A protein surface that mixes hydrocarbon side chains with charged and polar ones poses a double problem. A binder must cover the greasy parts closely, yet offer a partner to any polar group it takes away from water. Here that surface is a largely helical site on a DUF1631 domain-containing protein from Alteromonadales, and the design is a 63-residue minibinder.

Target sequence: MTKSLLSKLKLSTRPEKTSENPTLKKREKLLTKLNQQLAMAQSHVAGETHTVFKEKWQKNAETGVQEKIQIPKKVSLWFYLRNNQYFFEVRYGNKPLELSKGNHAIEVGEKENLVSTITTVIEAVVAGELDPLLDKVTSHLSKKK

Starting binder: SYEFIRQTGRNMNVRQLARLVRYLERRIREGEADPYARDDLAILQESFVEKKAADAARRHHHH

Each step makes one or more substitutions in the template, the best design so far. All structures and outcomes come from computation, and none from experiment.

## Step 1: position 4

Problem: The starting binder has no reliably modelled placement on the target, so Phe4, in its first helix, has no known partners. Should Phe4→Lys be expected to gain binding?

Solution: No, it is predicted to lose binding. The variant cannot be placed either, though a charge may be unwelcome here. Phe4 stays.

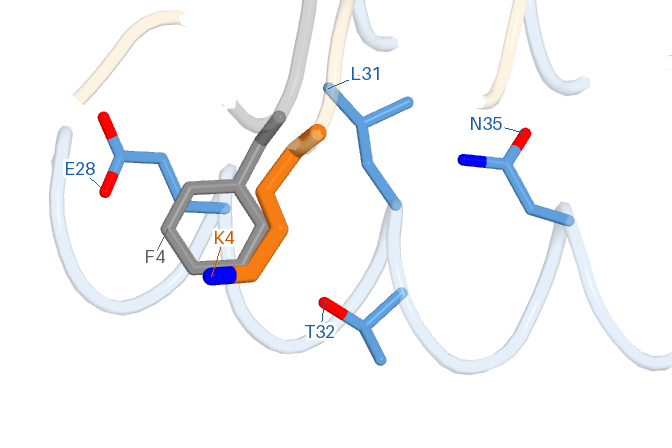
Phe4→Lys, with the old side chain in gray, the new one in orange and target Glu28, Leu31, Thr32 and Asn35 in blue. Only one of the repeated predictions is pictured each time, with dashes for its possible hydrogen bonds; the text goes by what most predictions agree on, which may be fewer bonds.

## Step 2: positions 19 and 27

Problem: Arg19→Tyr + Arg27→His replaces two arginines of the binder's second helix, their contacts still unknown. Is the change neutral for binding?

Solution: No, it is predicted to be detrimental, and the template stands. Losing positive charge may matter, but there is no dependable structure, and neither substitution is tested alone.

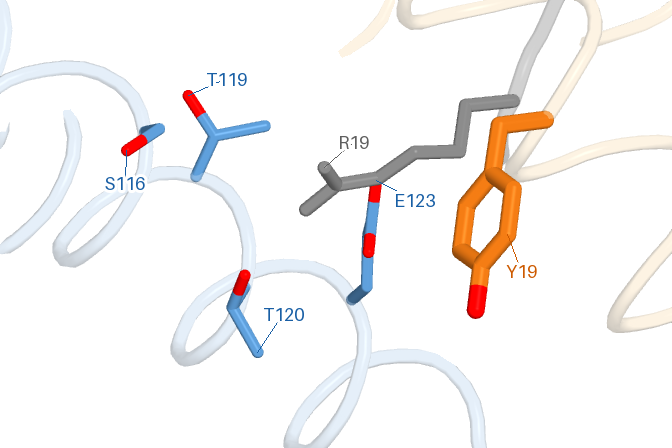
Arg19→Tyr beside target Ser116, Thr119, Thr120 and Glu123.

## Step 3: position 23

Problem: Binder Tyr23, also in the second helix, has no assignable contacts yet. What is the verdict on Tyr23→His?

Solution: Neutral, by prediction, so Tyr23 remains. With both designs uncertainly placed, the tie says little about which ring suits the target.

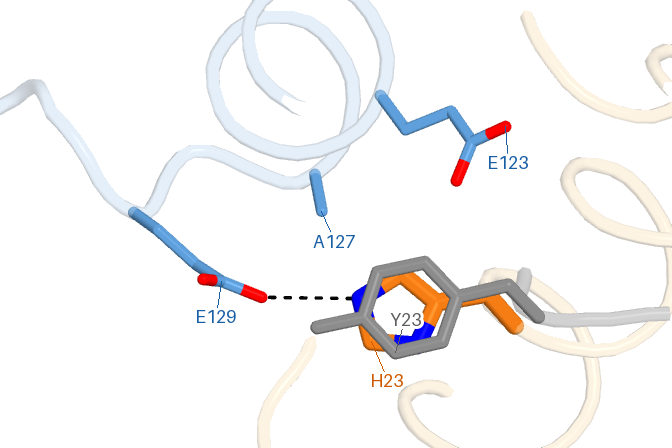
Tyr23→His beside target Glu123, Ala127 and Glu129.

## Step 4: position 19

Problem: Arg19→Thr trades the binder's long, charged side chain, still without defined partners, for a short polar one. Is the variant expected to bind less or more avidly than the template?

Solution: Less avidly, the prediction says, and it is dropped. No trustworthy contacts explain this, but threonine lacks the charge and is a poorer helix former.

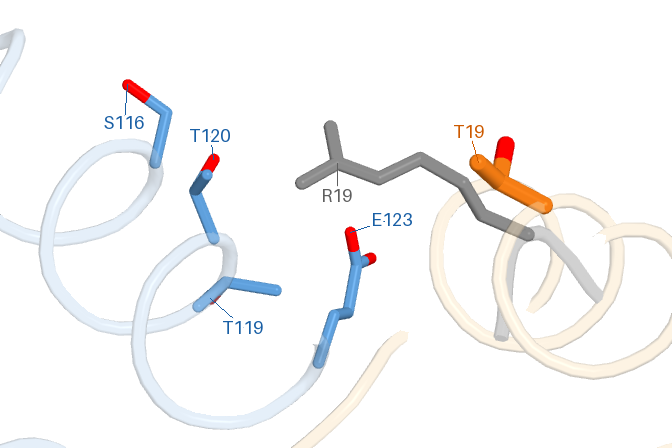
Arg19→Thr beside target Ser116, Thr119, Thr120 and Glu123.

## Step 5: position 19 again

Problem: Arg19→Leu replaces the same arginine with a hydrocarbon side chain. Does this count as a predicted gain of binding?

Solution: No, computed binding falls, and Arg19 stays. The placement remains unresolved. Since leucine suits helices well, the missing charge or hydrogen bonding is a likelier common cause than helix stability.

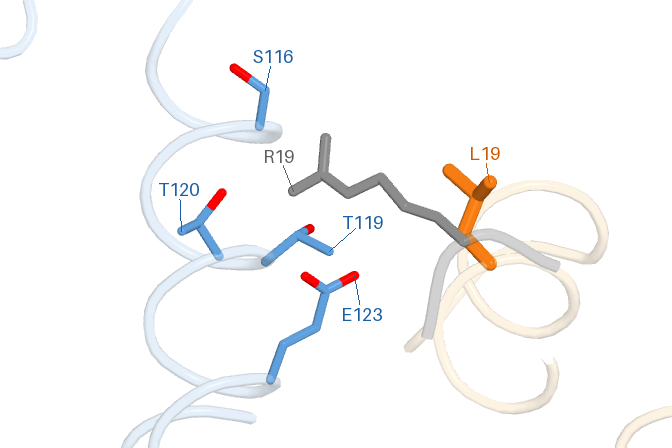
Arg19→Leu beside target Ser116, Thr119, Thr120 and Glu123.

## Step 6: positions 12 and 24

Problem: Met12→Ile + Leu24→Tyr alters the binder's first connecting loop and second helix, where contacts are likewise undefined. Is this neutral as far as binding goes?

Solution: No, the modelled effect is detrimental, and neither is kept. Without a credible complex, the loss cannot be traced to the branched isoleucine or the bulkier tyrosine.

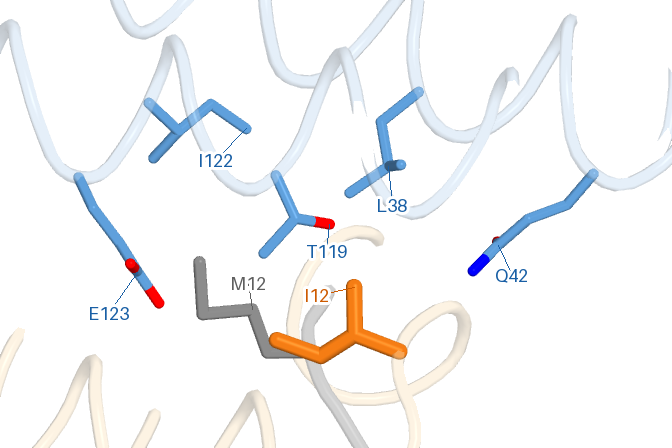
Met12→Ile among target Leu38, Gln42, Thr119, Ile122 and Glu123.

## Step 7: position 4 again

Problem: Phe4→Tyr adds a hydroxyl to the ring in the binder's first helix, whose partners are so far unknown. What is the verdict?

Solution: Beneficial, by prediction, and the variant becomes the template. The binder now takes a well-defined position, with Tyr4 against target Glu28 and Leu31. A ring with a polar tip plausibly suits this partly charged, partly greasy patch, although the contacts do not show why the hydroxyl matters.

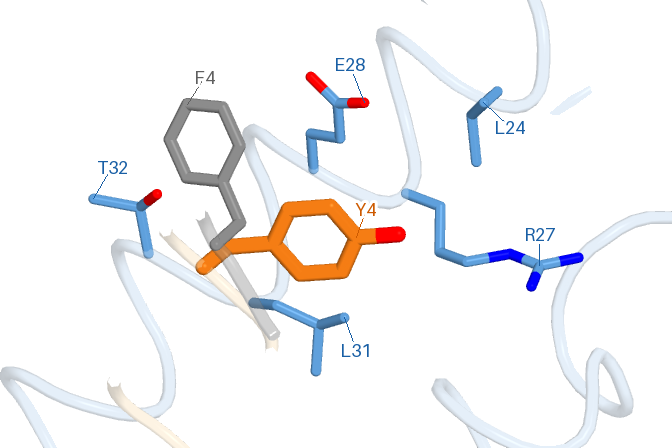
Phe4→Tyr beside target Leu24, Arg27, Glu28, Leu31 and Thr32.

## Step 8: positions 19 and 24

Problem: Binder Arg19 now hydrogen-bonds to target Thr120 and forms a salt bridge with Glu123, while binder Leu24 rests on target Val126 and Ala127. Would Arg19→Trp + Leu24→Phe bind less or more avidly?

Solution: Far less avidly, as modelled, and the pair is discarded. The binder no longer has a reliable placement. Tryptophan cannot form the salt bridge, a lack shared by every replacement tried for Arg19. Phenylalanine may also crowd its patch, but the two effects cannot be separated.

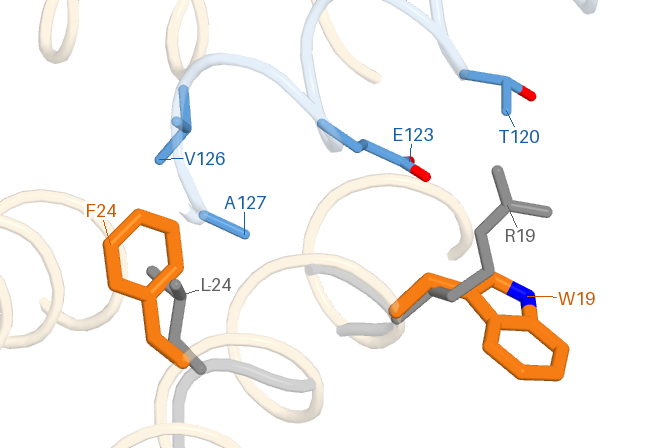
Arg19→Trp + Leu24→Phe laid onto the earlier design's pose, with target Thr120, Glu123, Val126 and Ala127.

## Step 9: position 23 again

Problem: Binder Tyr23 lies against target Ala127 and Glu129 and hydrogen-bonds to the latter. Should Tyr23→Ile be considered a gain-of-binding variant?

Solution: No, predicted binding weakens, so Tyr23 stays. Isoleucine touches target Glu123 instead. Binder Arg19 also loses its bond to target Thr120, and binder Leu24 its contact with target Ala127. Tyrosine's reach and hydroxyl probably help seat the whole helix.

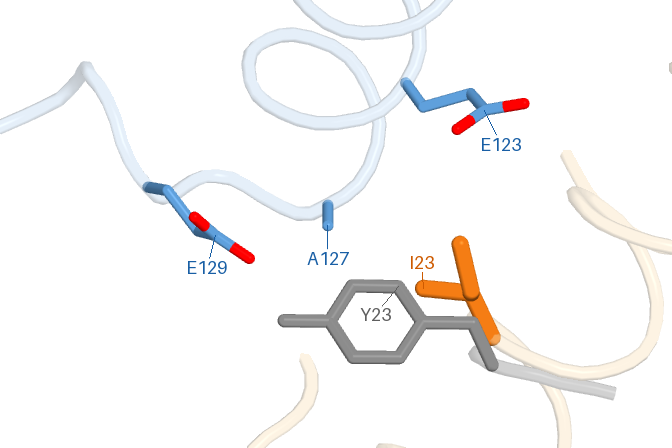
Tyr23→Ile beside target Glu123, Ala127 and Glu129.

## Step 10: positions 8 and 40

Problem: Thr8, in the binder's first helix, hydrogen-bonds to target Asn35, and Asp40, in its third, only grazes target Arg27 and Val126. Is Thr8→Tyr + Asp40→Tyr a neutral change?

Solution: No, it is computed to be beneficial, and both enter the template. Tyr8 lies against target Thr119 and Ile122, and Tyr40 against target Val126. Binder Met12 gains contact with target Leu38, while binder Gln16 stops packing against Thr119. The rings likely cover more nonpolar surface, though neither can take the credit alone.

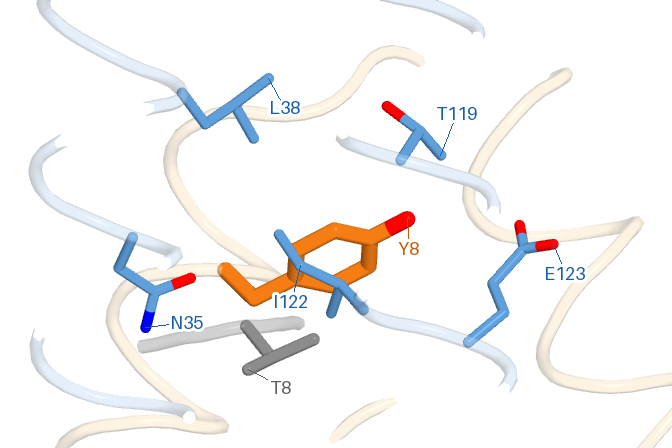
Thr8→Tyr among target Asn35, Leu38, Thr119, Ile122 and Glu123.

## Step 11: position 20

Problem: Leu20, in the binder's second helix, nestles against target Glu123 and Val126. What is the verdict on Leu20→Ala?

Solution: Strongly detrimental in the prediction, so Leu20 is retained. Alanine still meets Glu123 but not Val126, and binder Met12 parts from target Leu38. The lone methyl group probably leaves a gap in the hydrophobic contact.

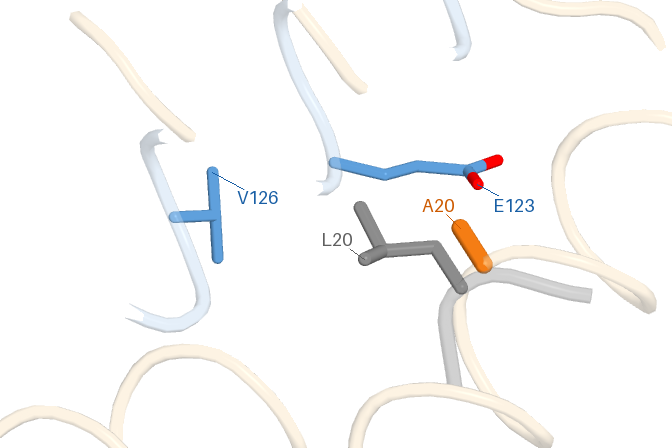
Leu20→Ala beside target Glu123 and Val126.

## Step 12: position 18

Problem: Ala18, in the same binder helix, makes no lasting contact with the target. Would Ala18→Lys bind less or more avidly?

Solution: About equally avidly, by computation, and the template is unchanged. Lysine finds no steady partner either, presumably because it faces solvent, where a charge is easily accommodated.

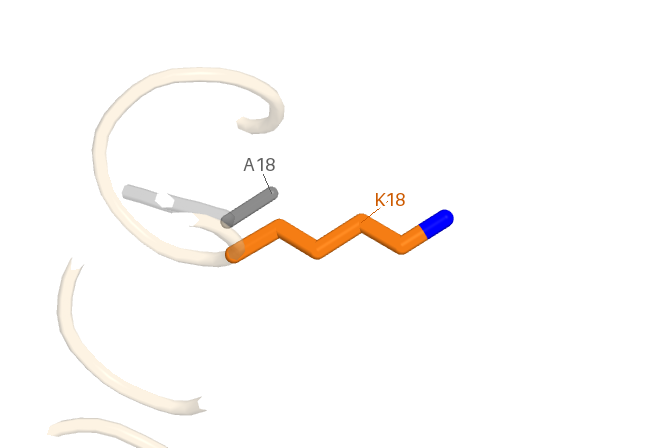
Ala18→Lys, with no target residue near enough to draw.

## Step 13: position 4 revisited

Problem: Binder Tyr4 touches target Glu28 and Leu31, and in this template its backbone hydrogen-bonds to target Asn35. Is Tyr4→Met expected to gain binding?

Solution: No, predicted binding is about the same, and Tyr4 stays. Methionine covers target Glu28, Leu31 and Thr32. Binder Tyr8 and Tyr40 gain contacts with target Asn35 and Arg27 respectively, while binder Met12 loses target Leu38. These shifts may cancel, and neither ring nor hydroxyl seems essential at position 4 in this template.

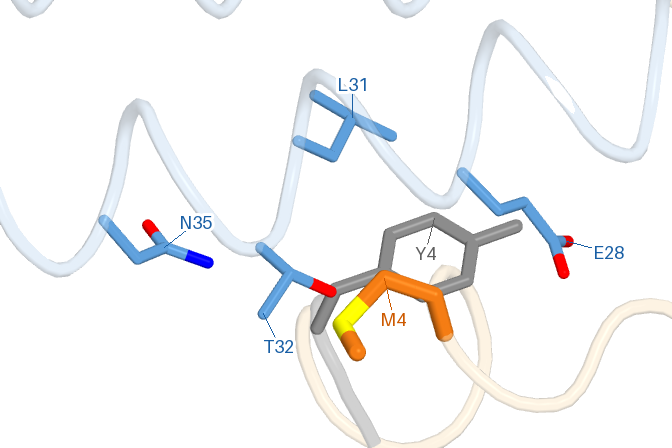
Tyr4→Met beside target Glu28, Leu31, Thr32 and Asn35.

## Step 14: position 12

Problem: Met12 reaches from the binder's loop to target Leu38. Is Met12→Phe neutral for binding?

Solution: No, it brings a large predicted benefit and joins the template. Phe12 contacts both Leu38 and Ile122 of the target. Binder Tyr8 now presses on target Leu31 and hydrogen-bonds to the backbone of Leu31 and Asn35, while binder Tyr4 loses its backbone bond to Asn35. The broad, rigid ring probably fills the space between two hydrophobic side chains better than flexible methionine, and may help position Tyr8.

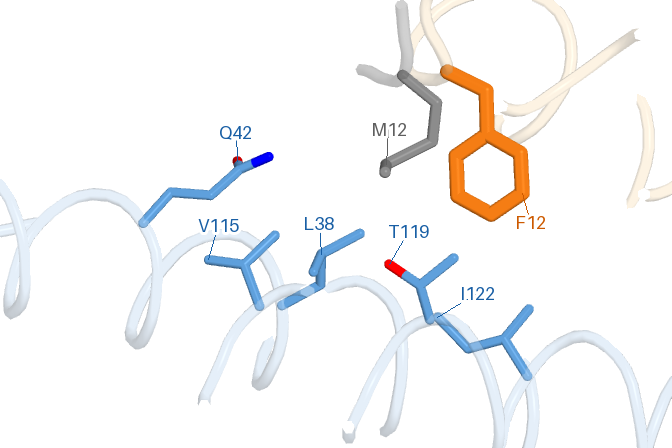
Met12→Phe among target Leu38, Gln42, Val115, Thr119 and Ile122.

## Step 15: position 16

Problem: In the current template, Gln16 of the binder's second helix both leans on target Thr119 and hydrogen-bonds to it. What is the verdict on Gln16→Leu?

Solution: Highly detrimental, as computed, so Gln16 remains. Leucine only brushes Thr119, and binder Tyr40 loses a hydrogen bond to target Arg27. The threonine's hydroxyl likely needs a polar partner, which a hydrocarbon of similar size cannot supply.

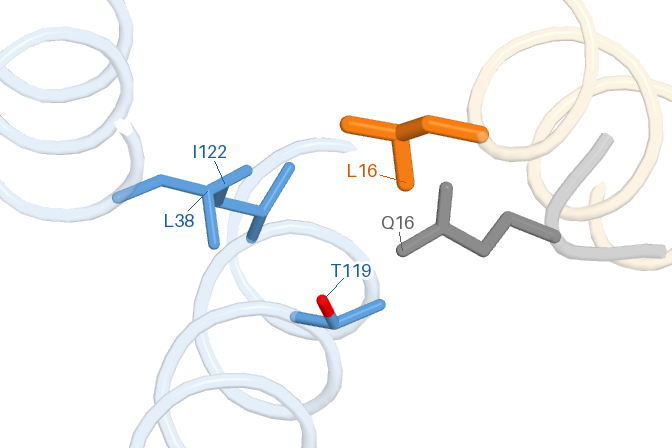
Gln16→Leu beside target Leu38, Thr119 and Ile122.

## Step 16: positions 13 and 42

Problem: Neither Asn13, in the binder's loop, nor Ala42, in its third helix, touches the target consistently. Would Asn13→Ser + Ala42→Val bind less or more avidly?

Solution: Much less avidly, according to the prediction, and the template stands. Neither new residue makes steady contact, so the contacts do not explain the loss. The binder's own fold may suffer, since asparagine often supports turns and valine suits helices less well than alanine.

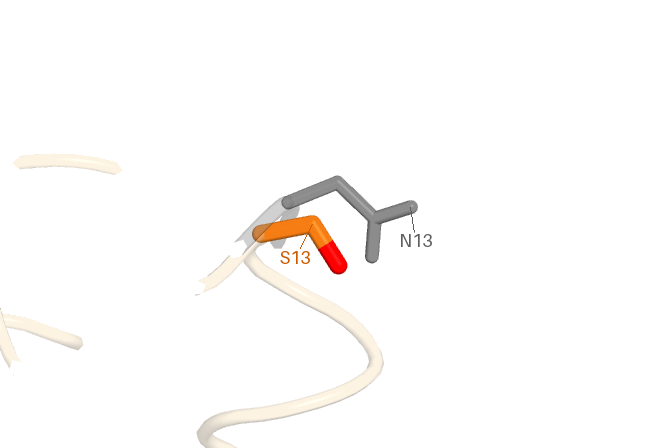
Asn13→Ser, with no target residue near enough to draw.

## What does this target want from a binder?

The best design is the template from step 14, carrying Phe4→Tyr + Thr8→Tyr + Met12→Phe + Asp40→Tyr. It has a confidently modelled interface and is predicted to bind far better than the start.

Final binder: SYEYIRQYGRNFNVRQLARLVRYLERRIREGEADPYARDYLAILQESFVEKKAADAARRHHHH

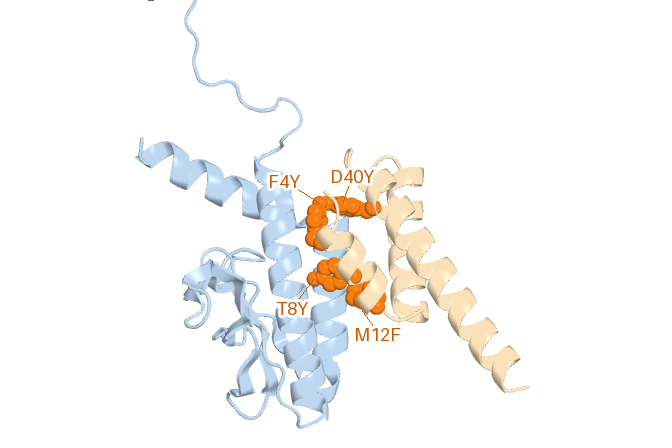
The whole final complex, with the target in pale blue, the binder in pale orange and side chains that differ from the start as orange spheres.

The predictions favor large side chains over the target's hydrophobic Leu31, Leu38, Ile122 and Val126. The clearest cases are binder Phe12, spanning Leu38 and Ile122, and binder Leu20, reaching Val126. Binder Tyr8 and Tyr40, tested only together, combine packing with hydrogen bonds. At binder position 4, tyrosine is preferred to phenylalanine or lysine, and methionine matches it in a later template.

Around that core, the predictions favor matched polar partners: binder Gln16 for target Thr119, binder Arg19 for target Thr120 and Glu123, and binder Tyr23 for target Glu129. The model also shows salt bridges from binder Arg27 to target Glu129 and from binder Asp34 to target Arg27, though no step isolates either.

They disfavor shrinking binder Leu20 to alanine and exchanging Gln16, Arg19 or Tyr23 for purely hydrophobic side chains. Even positions away from the target call for care: lysine is tolerated at binder position 18, but the paired substitutions at 13 and 42 carry a large predicted cost.